# Mutating a nanobody against a bacterial nucleotidyl transferase domain protein

The target was a bacterial polymerase nucleotidyl transferase domain-containing protein, possibly a single domain of it. Its site was mostly helical, with leucines and isoleucines among glutamines and acidic residues.

Target sequence: MKNRYDRFLTDKERKGLQLFSHQLRQLLGDELQEIELFGSKVRGDSDQESDIDILIIVKSKDWRIHEEICGLAADINLDYDCNISPVIYSQEEYGKNRYFRTLFIQYIEREGIPL

Starting nanobody: EVQLQASGGGLVQAGGSLRLSCAASGRPLSLRPRAWFRQAPGKEREFVTAINGLRGTTSYTDSVKGRFTISRDNAKNTVYLEMNSLKPEDTAVYYCATERYVDIATIRLPESYDYWGQGTQVTVSS

The predicted pose of the binder on its target:
Amino acid sequence: MKNRYDRFLTDKERKGLQLFSHQLRQLLGDELQEIELFGSKVRGDSDQESDIDILIIVKSKDWRIHEEICGLAADINLDYDCNISPVIYSQEEYGKNRYFRTLFIQYIEREGIPL
Amino acid sequence: EVQLQASGGGLVQAGGSLRLSCAASGRPLSLRPRAWFRQAPGKEREFVTAINGLRGTTSYTDSVKGRFTISRDNAKNTVYLEMNSLKPEDTAVYYCATERYVDIATIRLPESYDYWGQGTQVTVSS
């Protein structure tokens, strides 16, 4: 059975991404509002070196949360031979970007796949 | 890459108090599980307490509830165990531990933990 979001992922990348999503939910609880895959791994124009681009929306802007997310990605990248690349917004930051209809937001709304 | 250093053990009379510390070197561990286990002579290592997640969720084994308190100081990358109303059966080597990846379902199991500190001896005399 094929799932659109994991169609262009290796086995290690799929397991790493599943772990990443699970870990974020456990570490952040209700602070975590959204987690979505986007970019070349969704479109199918990736290669071995391509990033796994992940949108993460959290309730509040907190450097500690950002640092923990990046550290988790780094650990999984090492352990699973992945290139997870988190893009982190607070709800406020994401709302401002949606209001101004930036190219990035239009891109996400077309192709982002919830995890 | 993570090294843990437990300290603060010693000899104390029953009813007394001790504060254990577990400092971590390397990157911050502020949200990851940090746990205390203990091992008395001739016994298996047993779970005492853990703290994890953004909210600092705590878990305690039944025998220490109300007497022991785990806390953390993220600025110092250190967790503490305040032990009050100590009993002779609390005598053990106390170990701190952490894991690379959280598994809350197994937070009480020693096999969930990847990194262990050297132990610190706590002895409670009658």

All structures and binding outcomes here were computed, and none was measured in an assay. Numbering is sequential along each chain and follows no antibody scheme. Residues belong to the nanobody, whose binding loops are CDR1 to CDR3, unless marked as the target's.

## 1. p.Pro28Tyr, p.Leu31Phe and p.Arg100Lys

In CDR1, Pro28 lay against target Glu67 and Leu31 against target Glu68. In CDR3, Arg100 formed salt bridges with target Asp75 and Asp79. Together, the mutations were predicted to boost binding and were carried forward.

Phe31 nestled against target Leu28, Arg64, Ile65 and Glu68, its backbone hydrogen-bonding to the glutamate. Lys100 kept the bridge to target Asp79, while Tyr28 had no lasting contact. The phenyl ring probably covered more nonpolar surface than leucine had.

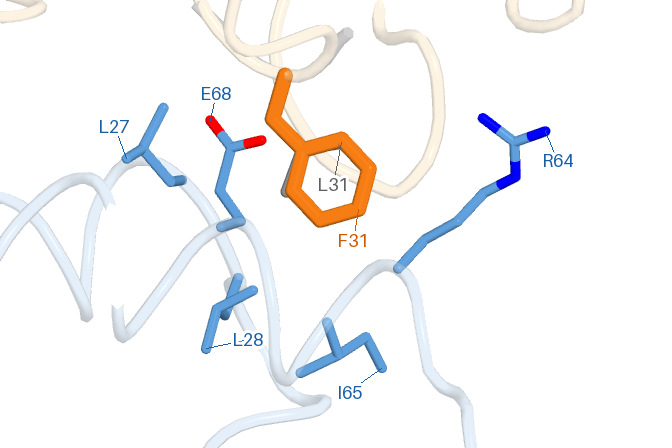
The p.Leu31Phe site (old side chain gray, new orange) with target Leu28, Arg64, Ile65 and Glu68 (blue). In every panel, a dashed line is a polar contact in that particular model; the text follows the consensus of the predictions, so the two can differ.

## 2. p.Leu29Phe, p.Arg32Ser and p.Leu54Arg

In CDR1, Leu29 touched target Glu68 and Gly71, and Arg32 paired with target Asp75. Leu54 in CDR2 rested on target Leu28, Glu31 and Ile65, sharing a backbone hydrogen bond with target Leu27. This candidate was far less likely to bind, by the model, than the best design so far. No reliable pose emerged. Placing arginine on a largely nonpolar patch may have contributed.

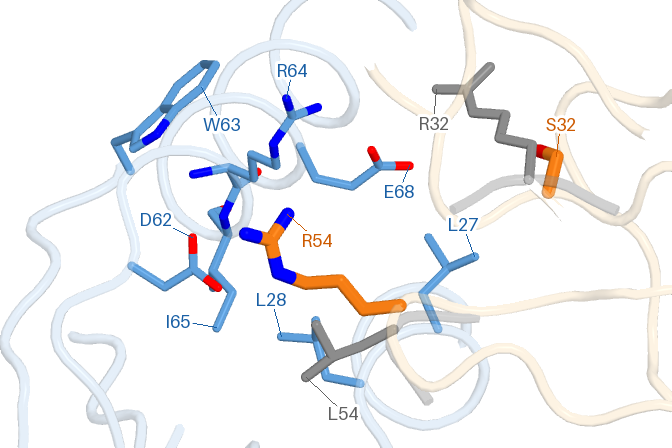
Mutations p.Leu54Arg and p.Arg32Ser, overlaid on the earlier pose, near target Leu27, Leu28, Ile65 and Glu68.

## 3. p.Phe31Leu

Phe31 covered target Leu28, Arg64, Ile65 and Glu68. Restoring leucine was predicted to diminish binding. Leu31 reached only target Glu68, which suggested that the ring's broader packing had contributed to the first candidate's gain.

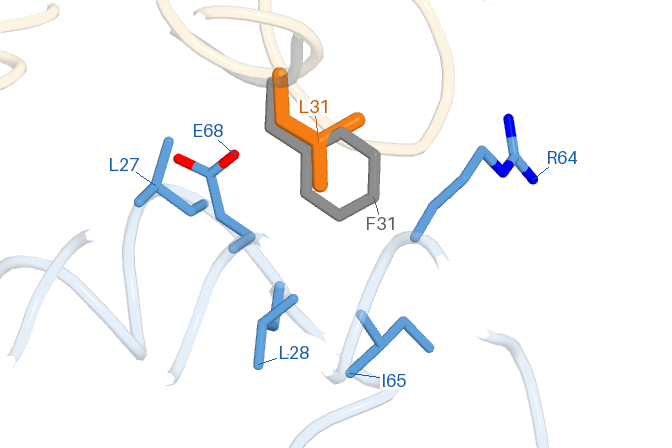
The p.Phe31Leu site beside target Leu28, Arg64, Ile65 and Glu68.

## 4. p.Phe31Trp, p.Leu54Arg and p.Tyr101Gln

Phe31 and Leu54 shared target Leu28 and Ile65. Tyr101 in CDR3 sat among target Leu19, Gln23, Leu72, Asp75 and Ile76, hydrogen-bonding to the target's Asp79 and Asp75 backbone. The combination was predicted to diminish binding sharply, and the nanobody could not be placed with confidence. Both nonpolar patches were probably disturbed, although no single mutation could be blamed.

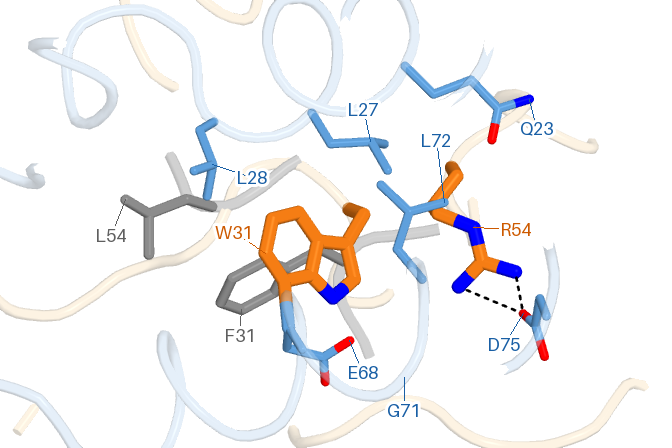
Mutations p.Phe31Trp and p.Leu54Arg with target Leu27, Leu28, Glu68 and Leu72.

## 5. p.Phe31Tyr, p.Tyr101Met and p.Ile104Gln

Phe31 and Tyr101 occupied their separate patches, while Ile104 in CDR3 held target Gln26 through packing and a backbone hydrogen bond. By the model, this candidate was much less likely to bind. Its placement was uncertain, so contacts offered no explanation.

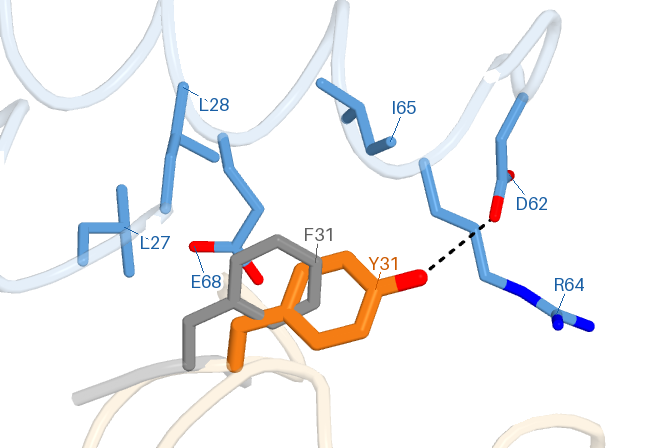
The p.Phe31Tyr site with target Leu28, Arg64, Ile65 and Glu68.

## 6. p.Asp103Ser

Asp103 in CDR3 only grazed target Gln26. Serine here was predicted to diminish binding. It made no stable contact, and Val102 lost its backbone hydrogen bond to target Gln26. Arg55 in CDR2 lost a salt bridge to target Glu31 but also left the like-charged target Lys59. Aspartate may have helped indirectly by shaping CDR3.

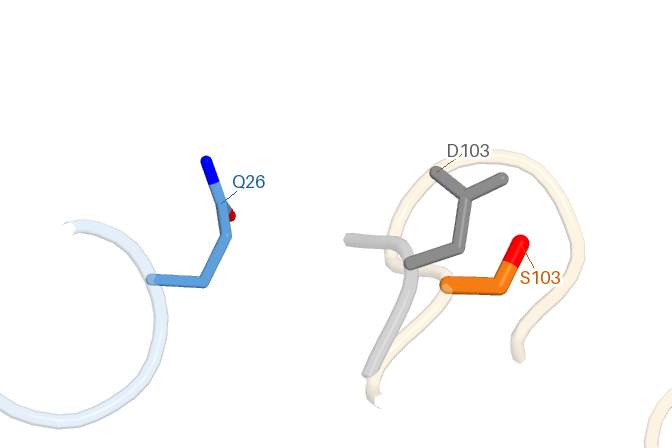
The p.Asp103Ser site near target Gln26.

## 7. p.Tyr101Lys

The Tyr101 ring lay against target Leu19, Leu72 and Ile76. With lysine, the nanobody was far less likely to bind, by the model, and had no dependable pose. Despite the acidic residues nearby, a flexible, positively charged chain apparently could not replace the ring's packing.

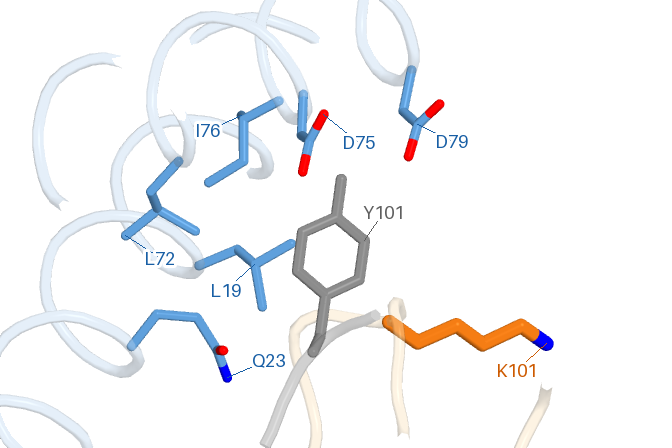
Mutation p.Tyr101Lys, overlaid on the earlier pose, among target Leu19, Leu72, Ile76 and Asp79.

## 8. p.Arg27Val, p.Leu54Phe and p.Asp103Ser

Arg27 in CDR1 formed a salt bridge with target Asp75, Leu54 touched target Leu28, Glu31 and Ile65, and Asp103 brushed target Gln26. These mutations were predicted to diminish binding greatly and left the pose unresolved. Serine had already been unfavorable alone, and losing the bridge or crowding position 54 may have added to the cost.

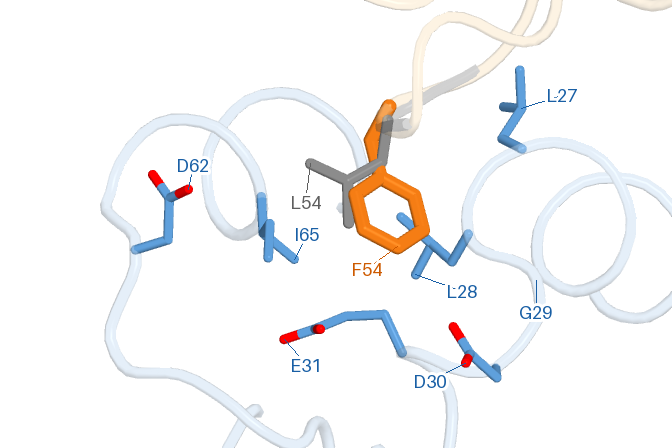
Mutation p.Leu54Phe, overlaid on the earlier pose, near target Leu28, Glu31 and Ile65.

## 9. p.Phe31His

Phe31 spanned the patch around target Leu28 and Ile65. Histidine made the candidate much less likely to bind, by the model. His31 touched and hydrogen-bonded to target Glu68 alone, and Val102 lost its bond to target Gln26. A new polar contact seemed a poor exchange for nonpolar packing.

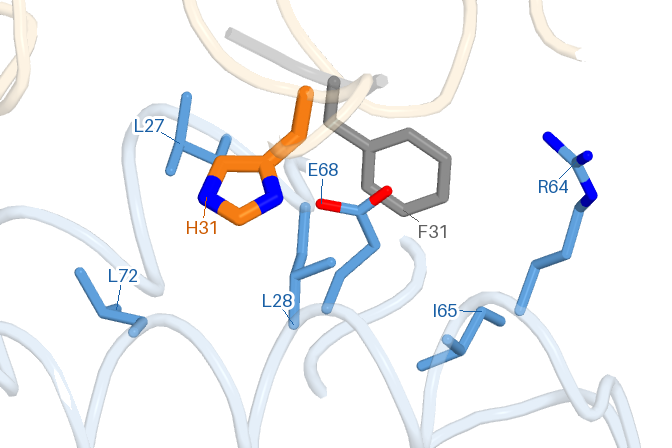
The p.Phe31His site with target Leu28, Ile65 and Glu68.

## 10. p.Asn52Val

Asn52 in CDR2 lightly touched target Gln26 and Leu27. Valine was predicted to boost binding and became part of the best design so far. Val52 merely skimmed target Leu27, so contacts did not explain the gain. A nonpolar side chain may have better suited the space beside that leucine.

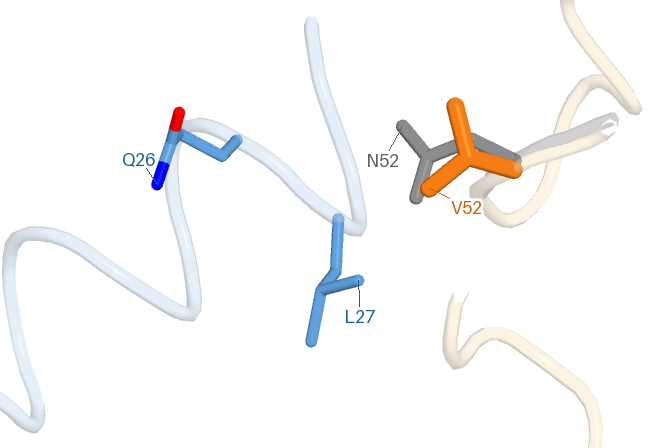
The p.Asn52Val site beside target Gln26 and Leu27.

## 11. p.Asp103Ser

With Val52 in place, Asp103 still scarcely reached target Gln26. Serine was predicted to diminish binding steeply in this setting. Ser103 had no persistent contact, and the bond from Val102 to target Gln26 again disappeared, consistent with aspartate supporting the loop.

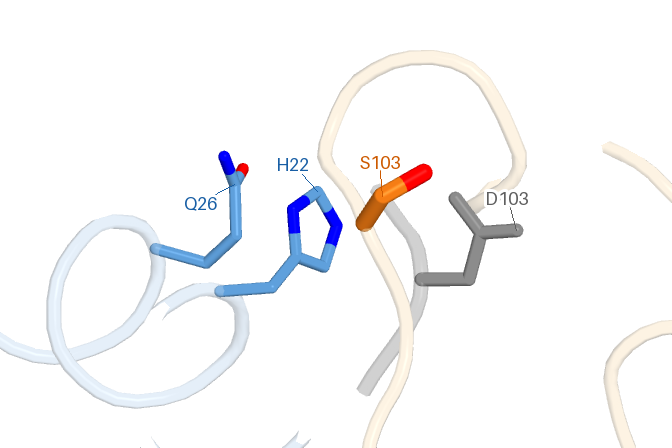
The p.Asp103Ser site with target His22 and Gln26.

## 12. p.Leu109Arg

Leu109 in CDR3 had no lasting contact with the target. The candidate was about as likely to bind, by the model, and was not adopted. Arg109 also stayed clear of the target, which probably explained why its charge mattered little.

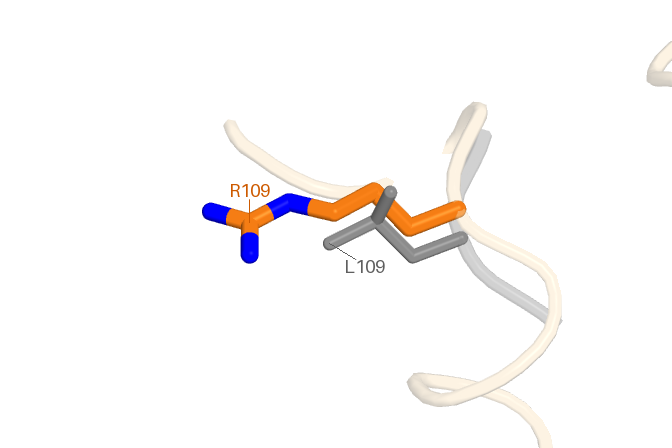
The p.Leu109Arg site, with no target residue close enough to draw.

## 13. p.Phe31Met, p.Lys100Asn and p.Tyr101Trp

Phe31 covered the patch around target Ile65, while Lys100 and Tyr101 both engaged target Asp75 and Asp79. The set was predicted to diminish binding severely.

Met31 retained much of the packing, but Asn100 lost the salt bridge to target Asp79. Trp101 kept tyrosine's neighbors without its hydrogen bonds, and Val102 lost its bond to target Gln26. These polar losses plausibly outweighed a new hydrogen bond from Ser30 to target Glu68, though the mutations were not separated.

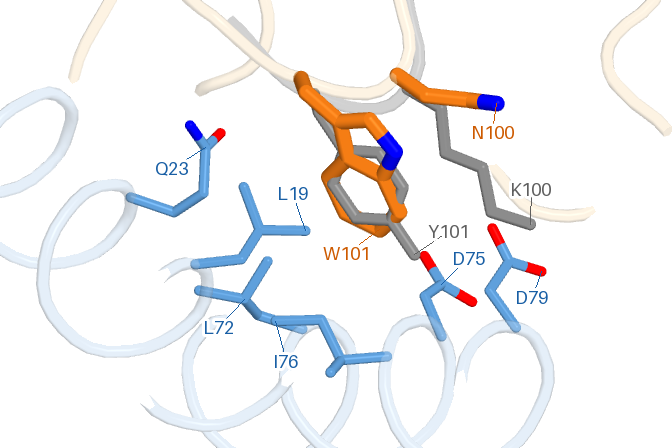
Mutations p.Tyr101Trp and p.Lys100Asn near target Gln23, Asp75 and Asp79.

## 14. p.Arg32Gly, p.Arg55Asp and p.Glu99Met

Arg32 formed salt bridges with target Glu68 and Asp75. Arg55 paired with target Asp30 and Glu31 but sat near target Lys59. Glu99 in CDR3 had no regular target partner. This candidate was more likely to bind, by the model, and all three mutations were kept.

Gly32 only grazed target Leu27 and Glu68, and neither Asp55 nor Met99 held a contact. Leu29 gained target Leu27 and Leu72 but left target Gly71, while Phe31 left target Leu28 and Lys100 left target Asp75. Removing bulky Arg32 may have let Leu29 settle against the leucines, but no mutation could be credited alone.

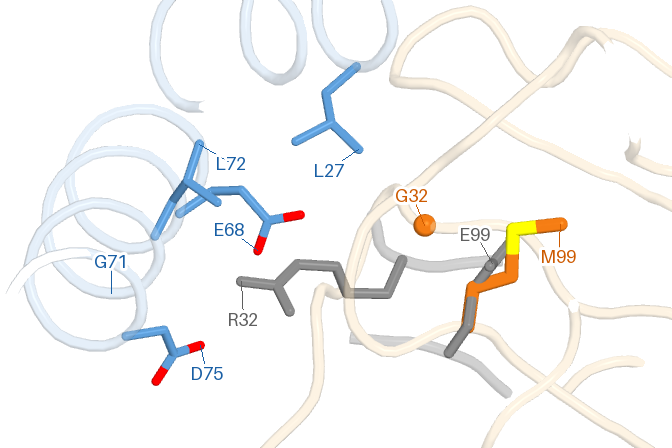
Mutations p.Arg32Gly and p.Glu99Met with target Leu27, Glu68, Leu72 and Asp75.

## 15. p.Ser30Lys, p.Gly32Leu and p.Leu54Tyr

The backbone of Ser30 in CDR1 hydrogen-bonded to target Glu68, Gly32 skimmed target Leu27 and Glu68, and Leu54 lay on target Leu28, Glu31 and Ile65. Predicted binding was essentially unchanged, and the mutations were not kept.

Lys30 added packing against target Glu68, and Leu32 made only glancing contacts. Tyr54 kept its backbone bond but traded target Leu28 for packing and a hydrogen bond with target Asp62. Gains and losses probably offset each other.

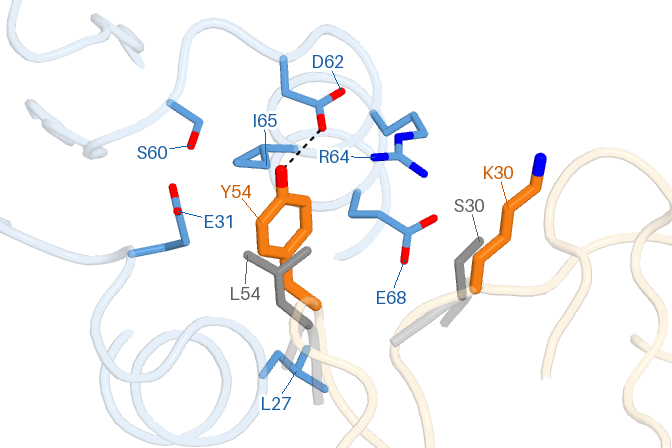
Mutations p.Leu54Tyr and p.Ser30Lys near target Asp62, Ile65 and Glu68.

## 16. p.Tyr101Lys

Tyr101 still joined the target's Leu19, Leu72 and Ile76 patch to target Asp75 and Asp79. Lysine left this candidate far less likely to bind, by the model. Lys101 touched only target Leu19, and Lys100 lost its bridge to target Asp79, suggesting that tyrosine also helped position its neighbor.

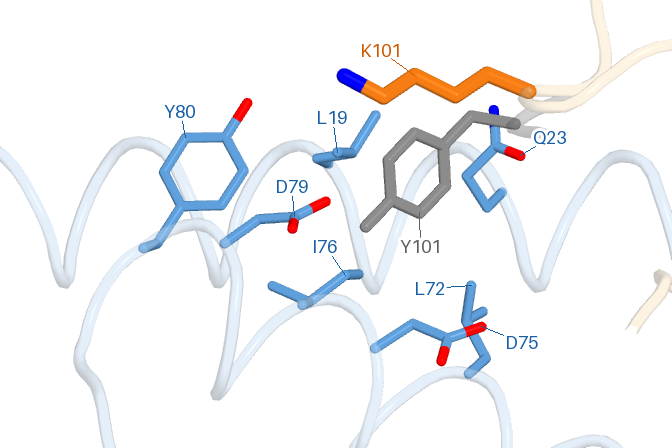
The p.Tyr101Lys site among target Leu19, Leu72, Ile76 and Asp79.

## The best design

Candidate 14 was best overall and was far more likely to bind, by the model, than the starting nanobody. It carried p.Pro28Tyr, p.Leu31Phe, p.Arg32Gly, p.Asn52Val, p.Arg55Asp, p.Glu99Met and p.Arg100Lys.

Final nanobody: EVQLQASGGGLVQAGGSLRLSCAASGRYLSFGPRAWFRQAPGKEREFVTAIVGLDGTTSYTDSVKGRFTISRDNAKNTVYLEMNSLKPEDTAVYYCATMKYVDIATIRLPESYDYWGQGTQVTVSS

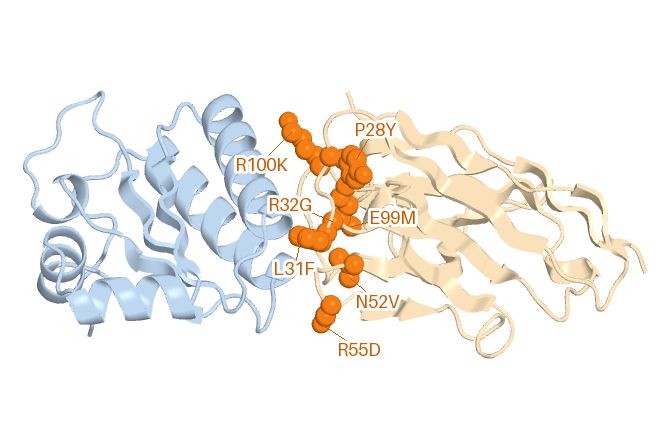
The final complex, with the target pale blue, the nanobody pale orange and the changed side chains as orange spheres.

## What this target wants from a binder

The predictions favored nonpolar packing edged by hydrogen bonds. Position 101 was best served by tyrosine, whose ring covered target Leu19, Leu72 and Ile76 and whose hydroxyl suited the polar rim. Position 31 favored phenylalanine against target Arg64, Ile65 and Glu68. Leu29 and Leu54 extended the packing, although Tyr54 was tolerated in combination, and valine was preferred to asparagine at position 52.

The backbones of Val102 and Ile104 held target Gln26, apparently with support from Asp103. Arg27 and Lys100 supplied positive partners for target Asp75 and Asp79, whereas the salt bridges of Arg32 and Arg55 were dispensable in combination.

The predictions argued against lysine at 101, leucine or histidine at 31, and serine at 103. Other replacements at 31 and 101, and arginine or phenylalanine at 54, appeared only in unfavorable combinations, so the case for avoiding them was less certain.